# Editing a minibinder against the copper chaperone PCu(A)C

The target was the copper chaperone PCu(A)C from Pseudomonadota.

Target sequence: MIRTLVFLSALIASHFSTGSIVSAHDVKHGDITISHPWARASLSAKVKNGVSYMTLRNSGTESDRLIGVSTFVADRAELHAHEMKNNVMKMKHIEAIEIPAGGEVELKPGGLHVMLFGLRTPLQKSRTFPMTLEFESAGEVDLEVVIEAGASRGEGANHKMHKKE

Starting binder: SLEEEIEELEIYTIMSYDEGQQKFEEKIAKNGGGKASEEDIKDFERMEKQVEINLIIIAILQIIQKLLQ

Predicted structure:
């Protein structure tokens, strides 16, 4: 009983001692570097799904493959590709994303992405959530995804972006 | 199914918004001063309006889904 309370206190204390929870955005694991993992904040309280993006770089001499993605904030997470053909979007579940040796792959709006199905709560801006990536060669990598507001929603949002730099 | 169609519209709306914002930011950066043309501003505002419309449609479809239960 007393040991259990001490262990719980230690866990809580270790979580609170991390003033650097918001990572510098790059996570390096072996030859793989994950840069700028982010997701848009949920557009309303009724939004049930989300999309996450990042950049993957392979500094090694052999290719690797991103073969899995998971997070507890959603019922499931999947790797997807899409393309616009004559203003028709096609989304396709894919099993893997190849990262060529010495190469870089972007998961970005309008391209490859991580789909988050069945969010347990809406994604709130300025917060993070954990995500685990599984690479065929590099193995599992844990990262924190930054939830971003995206562009301003106010009137004349354009002037907010370019006049307030 | 209706649920799947709502899901697809939701994801499409999110990604379209993200893509539009990213392209707008790129246009500002390319023009070397962080200033967008009037045409680019109008295009961005049109995209934002479309996002708002899509969110309304999603909400209506969710209501219809509940009524069909």
């Amino acid at each position: 009983m007393i040991r259990t309370l001490v262990f719980l206190s230690a866990l809580i204390a270790s979580h609170f001692s991390t003033g650097s929870i918001v990572s510098a955005h790059d996570v390096k694991h072996g030859d793989i570097t994950i840069s700028h993992p982010w997701a848009r904040a949920s557009l309303s309280a009724k939004v049930k799904n989300g999309v996450s993006y990042m950049t993957l770089r392979n500094s090694g001499t052999e290719s690797d493959r991103l073969i899995g993605v998971s997070t507890f904030v959603a019922d499931r997470a999947e790797l997807h590709a899409h393309e616009m053909k004559n203003n028709v979007m096609k989304m396709k579940h894919i099993e893997a994303i190849e990262i060529p040796a010495g190469g870089e792959v972007e998961l970005k709006p309008g391209g490859l992405h991580v789909m988050l199905f069945g969010l347990r709560t809406p994604l709130q801006k300025s917060r993070t959530f954990p995500m685990t990536l599984e690479f065929e060669s590099a193995g599992e990598v844990d990262l924190e995804v930054v939830i971003e507001a995206g562009a301003s929603r106010g009137e004349g949002a354009n002037h907010k972006m370019h006049k307030k730099e | 199914s209706l649920e799947e169609e709502i899901e697809e519209l939701e994801i499409y709306t999110i990604m379209s918004y993200d893509e539009g914002q990213q392209k707008f930011e790129e246009k500002i950066a390319k023009n070397g001063g962080g200033k967008a043309s009037e045409e680019d501003i109008k295009d961005f505002e049109r995209m934002e309006k479309q996002v708002e419309i899509n969110l309304i449609i999603i909400a209506i479809l969710q209501i219809i889904q509940k009524l069909l239960q």

All structures and effects on binding described here were computed, and none has been tested by experiment.

## Ile14 to Asn, Glu45 to Ser

Changing Ile14 to Asn and Glu45 to Ser left predicted affinity far lower than for the starting design, the first reference. No reliable pose emerged. Ile14, on the first helix, had rested against the target's Val51, whereas Glu45, on the second, had no stable partner. Placing a polar amide against a hydrophobic strand residue was the likelier cost.

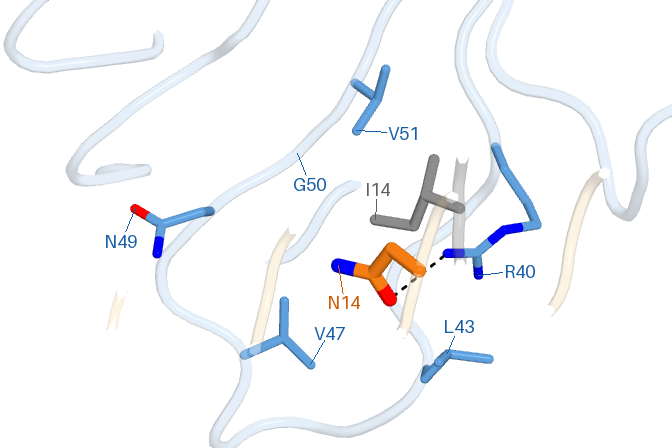
Ile14 to Asn near the target's Asn49 and Val51, with the old side chain gray, the new one orange and target residues blue. Only one of the repeated predictions is pictured each time, with dashes for its possible hydrogen bonds; the text goes by what most predictions agree on, which may be fewer bonds.

## Glu7 to Gln, Gln21 to Asn

With Glu7 to Gln and Gln21 to Asn, predicted affinity was higher. Position 7 stayed against the target's Phe117. The shorter Asn21 exchanged a hydrogen bond to the target's Arg40 for packing, kept the backbone bond to Ala151 and also met Gly150. The pose shifted, bringing binder Phe24 and Phe44 against the target's Arg153 and Ala151, respectively. This variant became the reference.

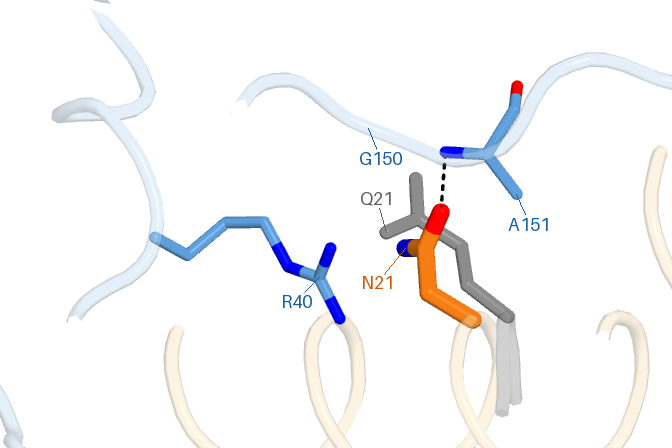
Gln21 to Asn beside the target's Arg40, Gly150 and Ala151.

## Gln7 to Glu, Lys42 to Glu

Gln7 to Glu with Lys42 to Glu left predicted affinity about the same. Position 7 still touched the target's Phe117, and position 42 had no lasting contact with either charge. Neither edit was kept.

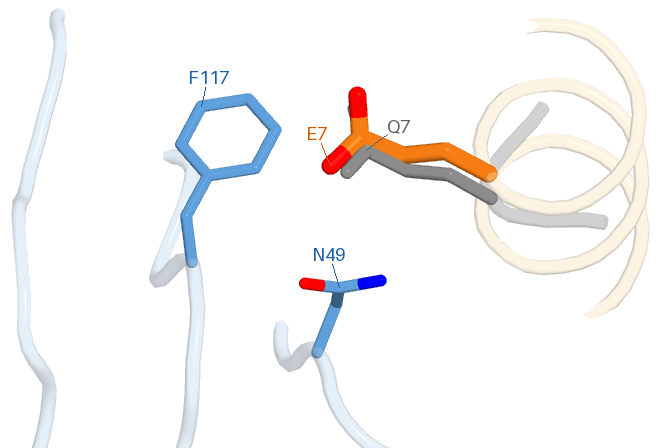
Gln7 to Glu near the target's Asn49 and Phe117.

## Glu19 to Pro, Phe24 to Tyr

Predicted affinity was far lower after Glu19 to Pro and Phe24 to Tyr. Pro19 lay against the target's Pro109, which Glu19 had only grazed, while Tyr24 kept the target's Ala151 but lost Arg153. Proline cannot donate a helical backbone hydrogen bond and may have distorted the first helix, though the edits were not separated.

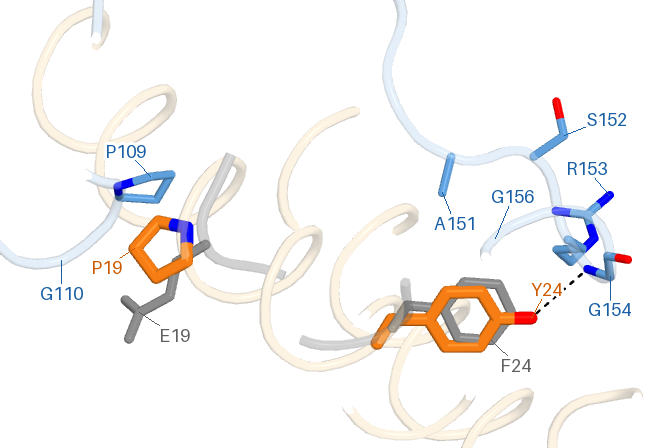
Glu19 to Pro and Phe24 to Tyr, with the target's Pro109, Ala151 and Arg153.

## Glu10 to Trp, Asp18 to Phe

The variant combining Glu10 to Trp and Asp18 to Phe had far lower predicted affinity. Its placement was uncertain. Glu10 had hydrogen-bonded to the target's Asn49 and Lys48 backbone; Asp18 had formed a salt bridge with the target's Arg40 and a hydrogen bond with Tyr53. Bulky aromatics probably could not replace these polar anchors.

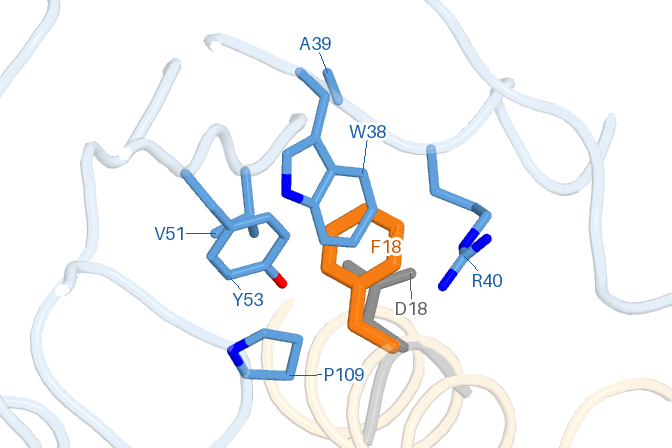
Asp18 to Phe, overlaid on the reference pose, near the target's Arg40 and Tyr53.

## Asp18 to Ile, Glu52 to Ala

Asp18 to Ile and Glu52 to Ala also gave far lower predicted affinity. Ile18 sat among the target's Arg40, Val51, Tyr53 and Pro109, but without the salt bridge or hydrogen bond. Ala52 lost only a glancing contact with the target's Met161, so unsatisfied polar partners around position 18 seemed the main problem.

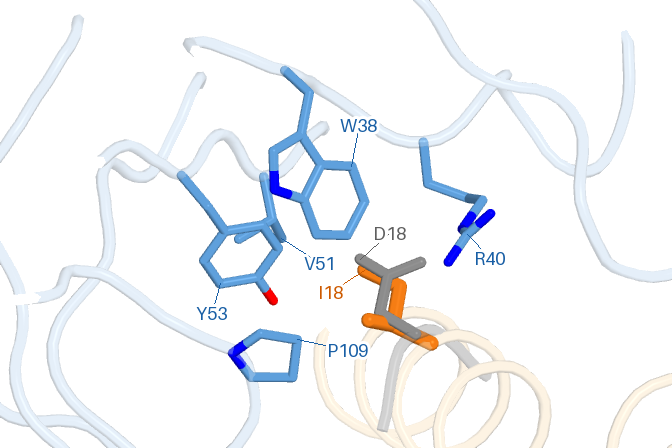
Asp18 to Ile among the target's Arg40, Val51, Tyr53 and Pro109.

## Glu45 to Trp, Glu52 to Met

After Glu45 to Trp and Glu52 to Met, predicted affinity was far lower. The complex could not be modeled with confidence. In the reference, Glu45 formed a salt bridge with the target's Arg153. Losing it, or exposing large hydrophobic groups on the second helix, may have contributed.

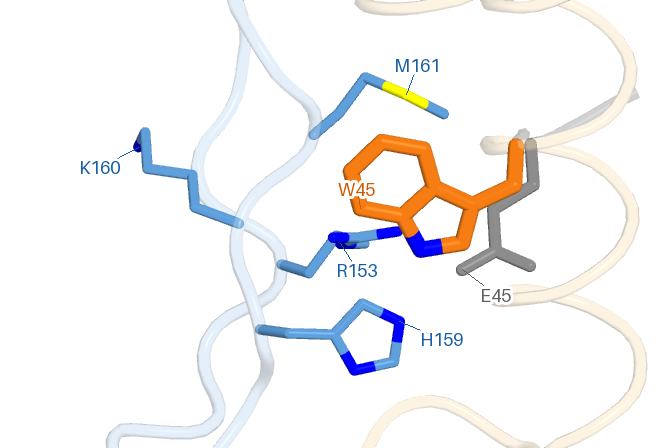
Glu45 to Trp, overlaid on the reference pose, near the target's Arg153 and Met161.

## Ile11 to Lys, Glu52 to Arg

Ile11 to Lys together with Glu52 to Arg lowered predicted affinity. Lys11 still met the target's Met91 and Met115 but lost Asn49, and Arg52 found no partner. Lysine's charged tip was probably ill suited to this methionine-rich surface.

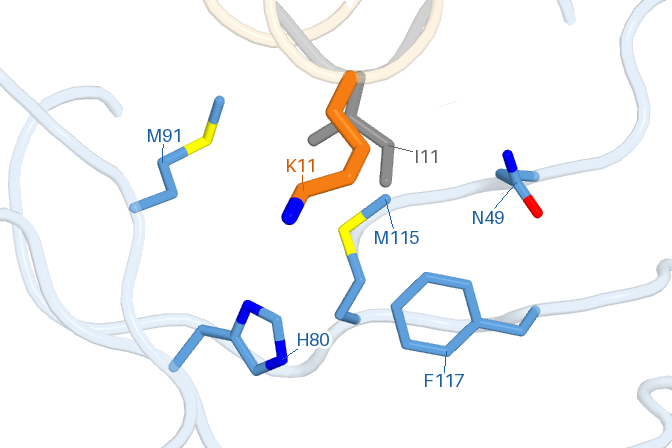
Ile11 to Lys beside the target's Asn49, Met91 and Met115.

## Gln7 to Glu

On its own, Gln7 to Glu made no appreciable difference to predicted affinity. Contact with the target's Phe117 persisted. Because this undid half of the earlier successful pair, it pointed to Asn21 as the source of that gain.

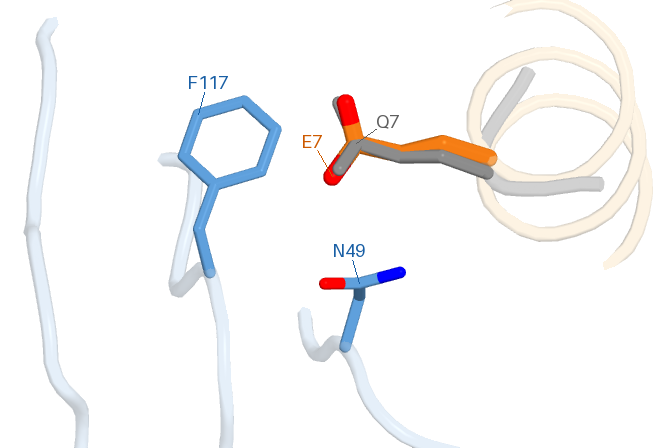
Gln7 to Glu with the target's Asn49 and Phe117.

## Gln7 to Arg

Predicted affinity held steady with Gln7 to Arg. Arginine also lay against the target's Phe117, despite approaching the like-charged Arg76. The aliphatic stem shared by Glu, Gln and Arg apparently mattered more than charge. Gln7 stayed.

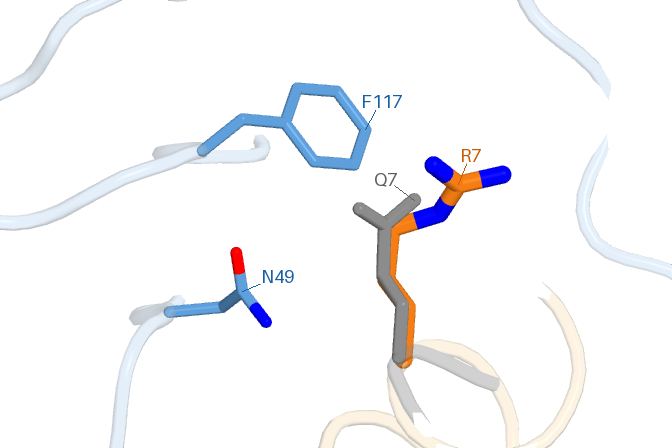
Gln7 to Arg near the target's Asn49 and Phe117.

## Asn21 to Lys, Phe44 to Ser

Pairing Asn21 to Lys with Phe44 to Ser gave lower predicted affinity. Lys21 touched the target's Arg40 and Ser152 but lost the backbone bond to Ala151. Ser44 gave up the ring's contacts with the target's Ala151 and Arg153. Both edits loosened the hold on one loop, and either could have been responsible.

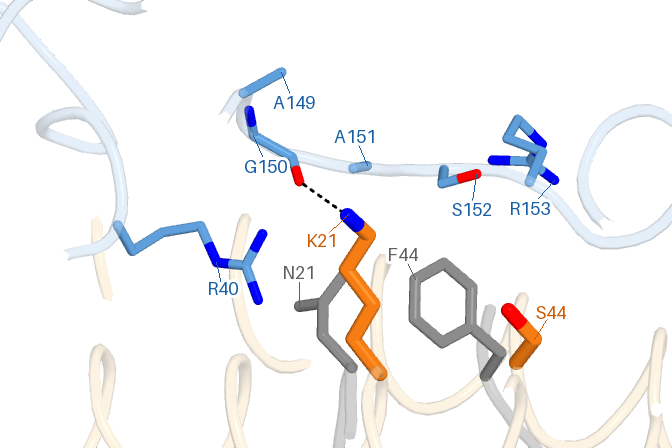
Asn21 to Lys and Phe44 to Ser, with the target's Arg40, Ala151 and Arg153.

## Ile41 to Glu

Ile41 to Glu left predicted affinity essentially unchanged. Neither side chain engaged the target consistently, which likely explained the tolerance. The reference was retained.

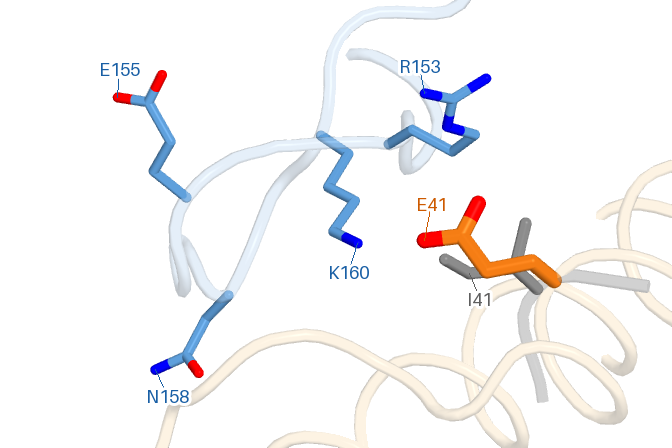
Ile41 to Glu, with the target's Arg153 and Lys160.

## Met15 to Leu

Met15 to Leu raised predicted affinity. Leucine kept the target's Val51 and His113 and traded His82 for Met91 as the pose shifted. Its branched, less flexible side chain may have fitted this largely hydrophobic strand surface better. The variant became the reference, carrying Gln7, Leu15 and Asn21.

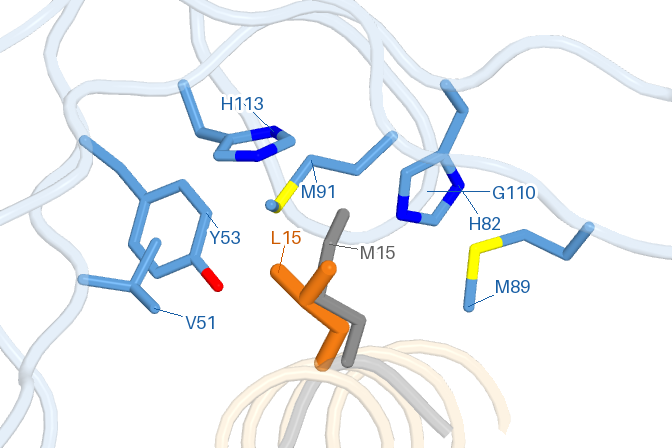
Met15 to Leu among the target's Val51, His82, Met91 and His113.

## Asp18 to Asn

With Asp18 to Asn, predicted affinity was about the same. The salt bridge to the target's Arg40 became a hydrogen bond, and the bond to Tyr53 survived. Set against the Ile and Phe variants, this suggested that compact hydrogen bonding mattered more than charge. Asp18 remained.

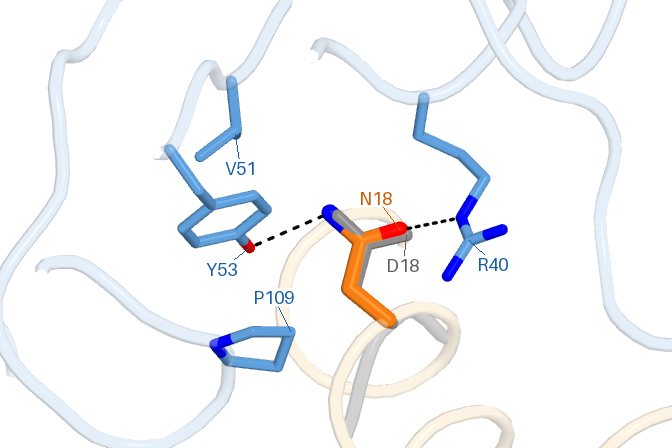
Asp18 to Asn beside the target's Arg40 and Tyr53.

## Ile11 to Phe, Glu52 to Gln

Ile11 to Phe and Glu52 to Gln produced no clear change in predicted affinity. Phe11 kept isoleucine's contacts with the target's Asn49, Met91, Met115 and Phe117 and added Val51; position 52 remained unengaged. The patch seemed to accept a larger hydrophobe without rewarding it, and neither edit was adopted.

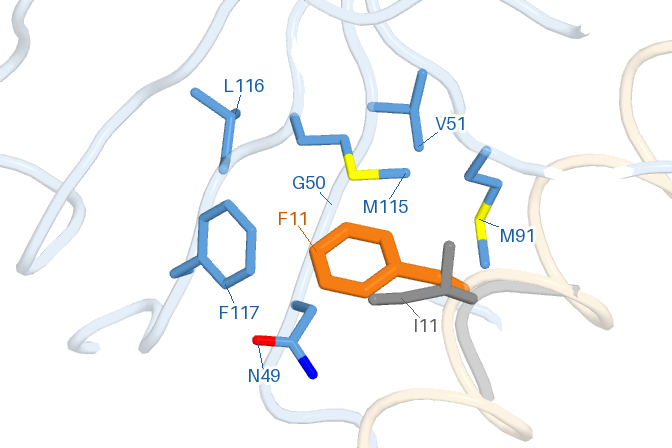
Ile11 to Phe among the target's Val51, Met91, Met115 and Phe117.

## Phe24 to Ser

Predicted affinity was lower with Phe24 to Ser. Phe24 had only brushed the target's Ala151, but its removal also cost binder Phe44 its contact with that residue. The ring may therefore have acted indirectly, by supporting the binder's own packing.

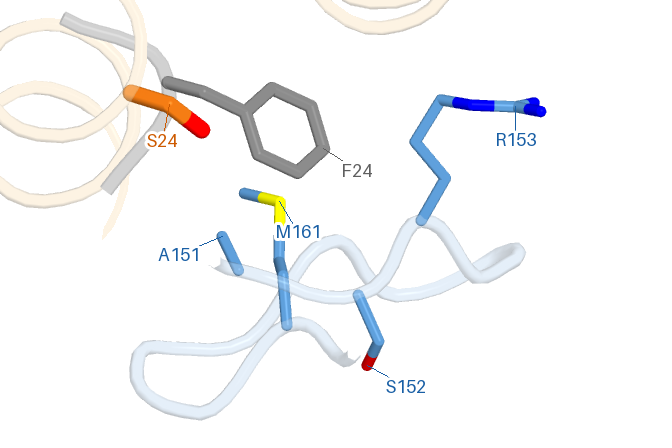
Phe24 to Ser near the target's Ala151 and Arg153.

## Glu52 to Arg

Glu52 to Arg alone left predicted affinity level with the reference and was not kept. Neither residue had a stable target partner. Although the reference had since changed, this implicated Lys11 in the earlier loss from that pair.

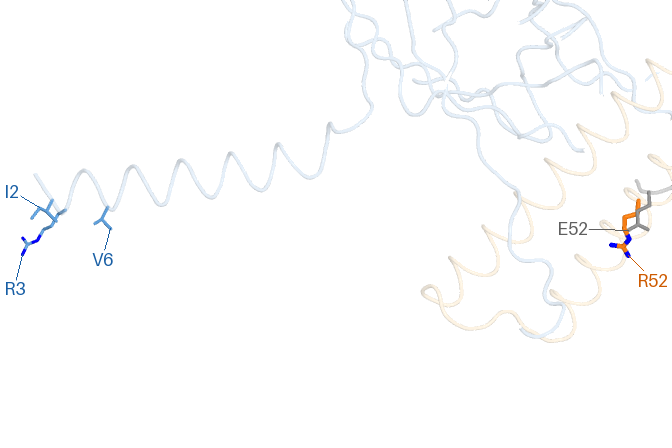
Glu52 to Arg, with the target's Ile2, Arg3 and Val6.

## Asp18 to Asn, Glu48 to Lys

For Asp18 to Asn with Glu48 to Lys, predicted affinity was again similar. The pose shifted, and the salt bridges from position 18 to the target's Arg40 and from position 48 to its Arg153 disappeared. Asn18 still hydrogen-bonded to the target's Tyr53. Neither bridge appeared essential, and the reference stood.

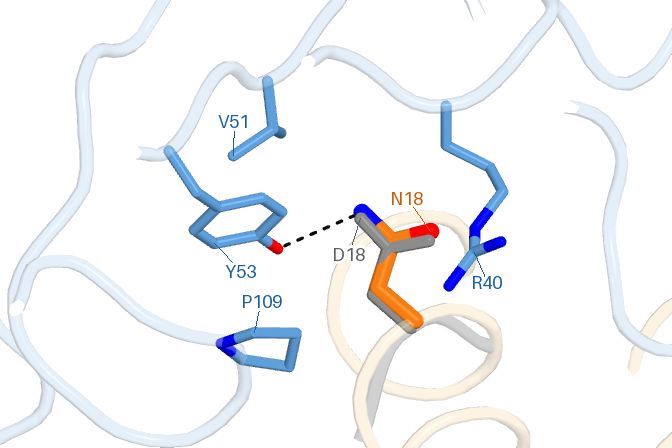
Asp18 to Asn with the target's Arg40, Tyr53 and Pro109.

## The resulting design

The best design carried Glu7 to Gln, Met15 to Leu and Gln21 to Asn. Its predicted affinity was far higher than at the start, and its interface was modeled with confidence.

Final binder: SLEEEIQELEIYTILSYDEGNQKFEEKIAKNGGGKASEEDIKDFERMEKQVEINLIIIAILQIIQKLLQ

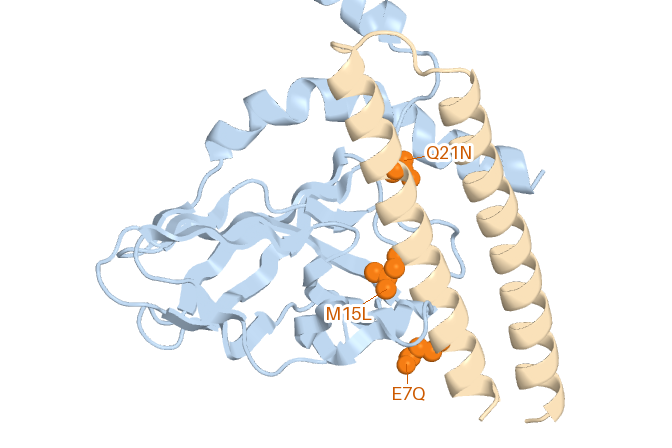
The final complex, with the target pale blue, the binder pale orange and side chains that differ from the start as orange spheres.

## What this target wants from a binder

The predictions favored a first helix presenting hydrophobic side chains at positions 11, 14 and 15 to the target's Val51, Met91 and Met115: Ile or Phe at 11, Ile at 14 and Leu at 15. Polar anchors flanked this patch. Glu10 bonded to the target's Lys48–Asn49 segment, although it was never edited alone. Position 18 suited Asp or Asn, facing the target's Arg40 and Tyr53, and position 21 suited Asn, bonded to the target's Ala151 backbone. Binder Phe24, and possibly Phe44, supported contact with that loop.

Binder positions 7, 41, 42, 48 and 52 tolerated changes of charge. The predictions argued against Lys at 11, hydrophobes at 18 and Ser at 24 and, less certainly because the edits came in pairs, against Asn at 14, Pro at 19 and Trp at 45.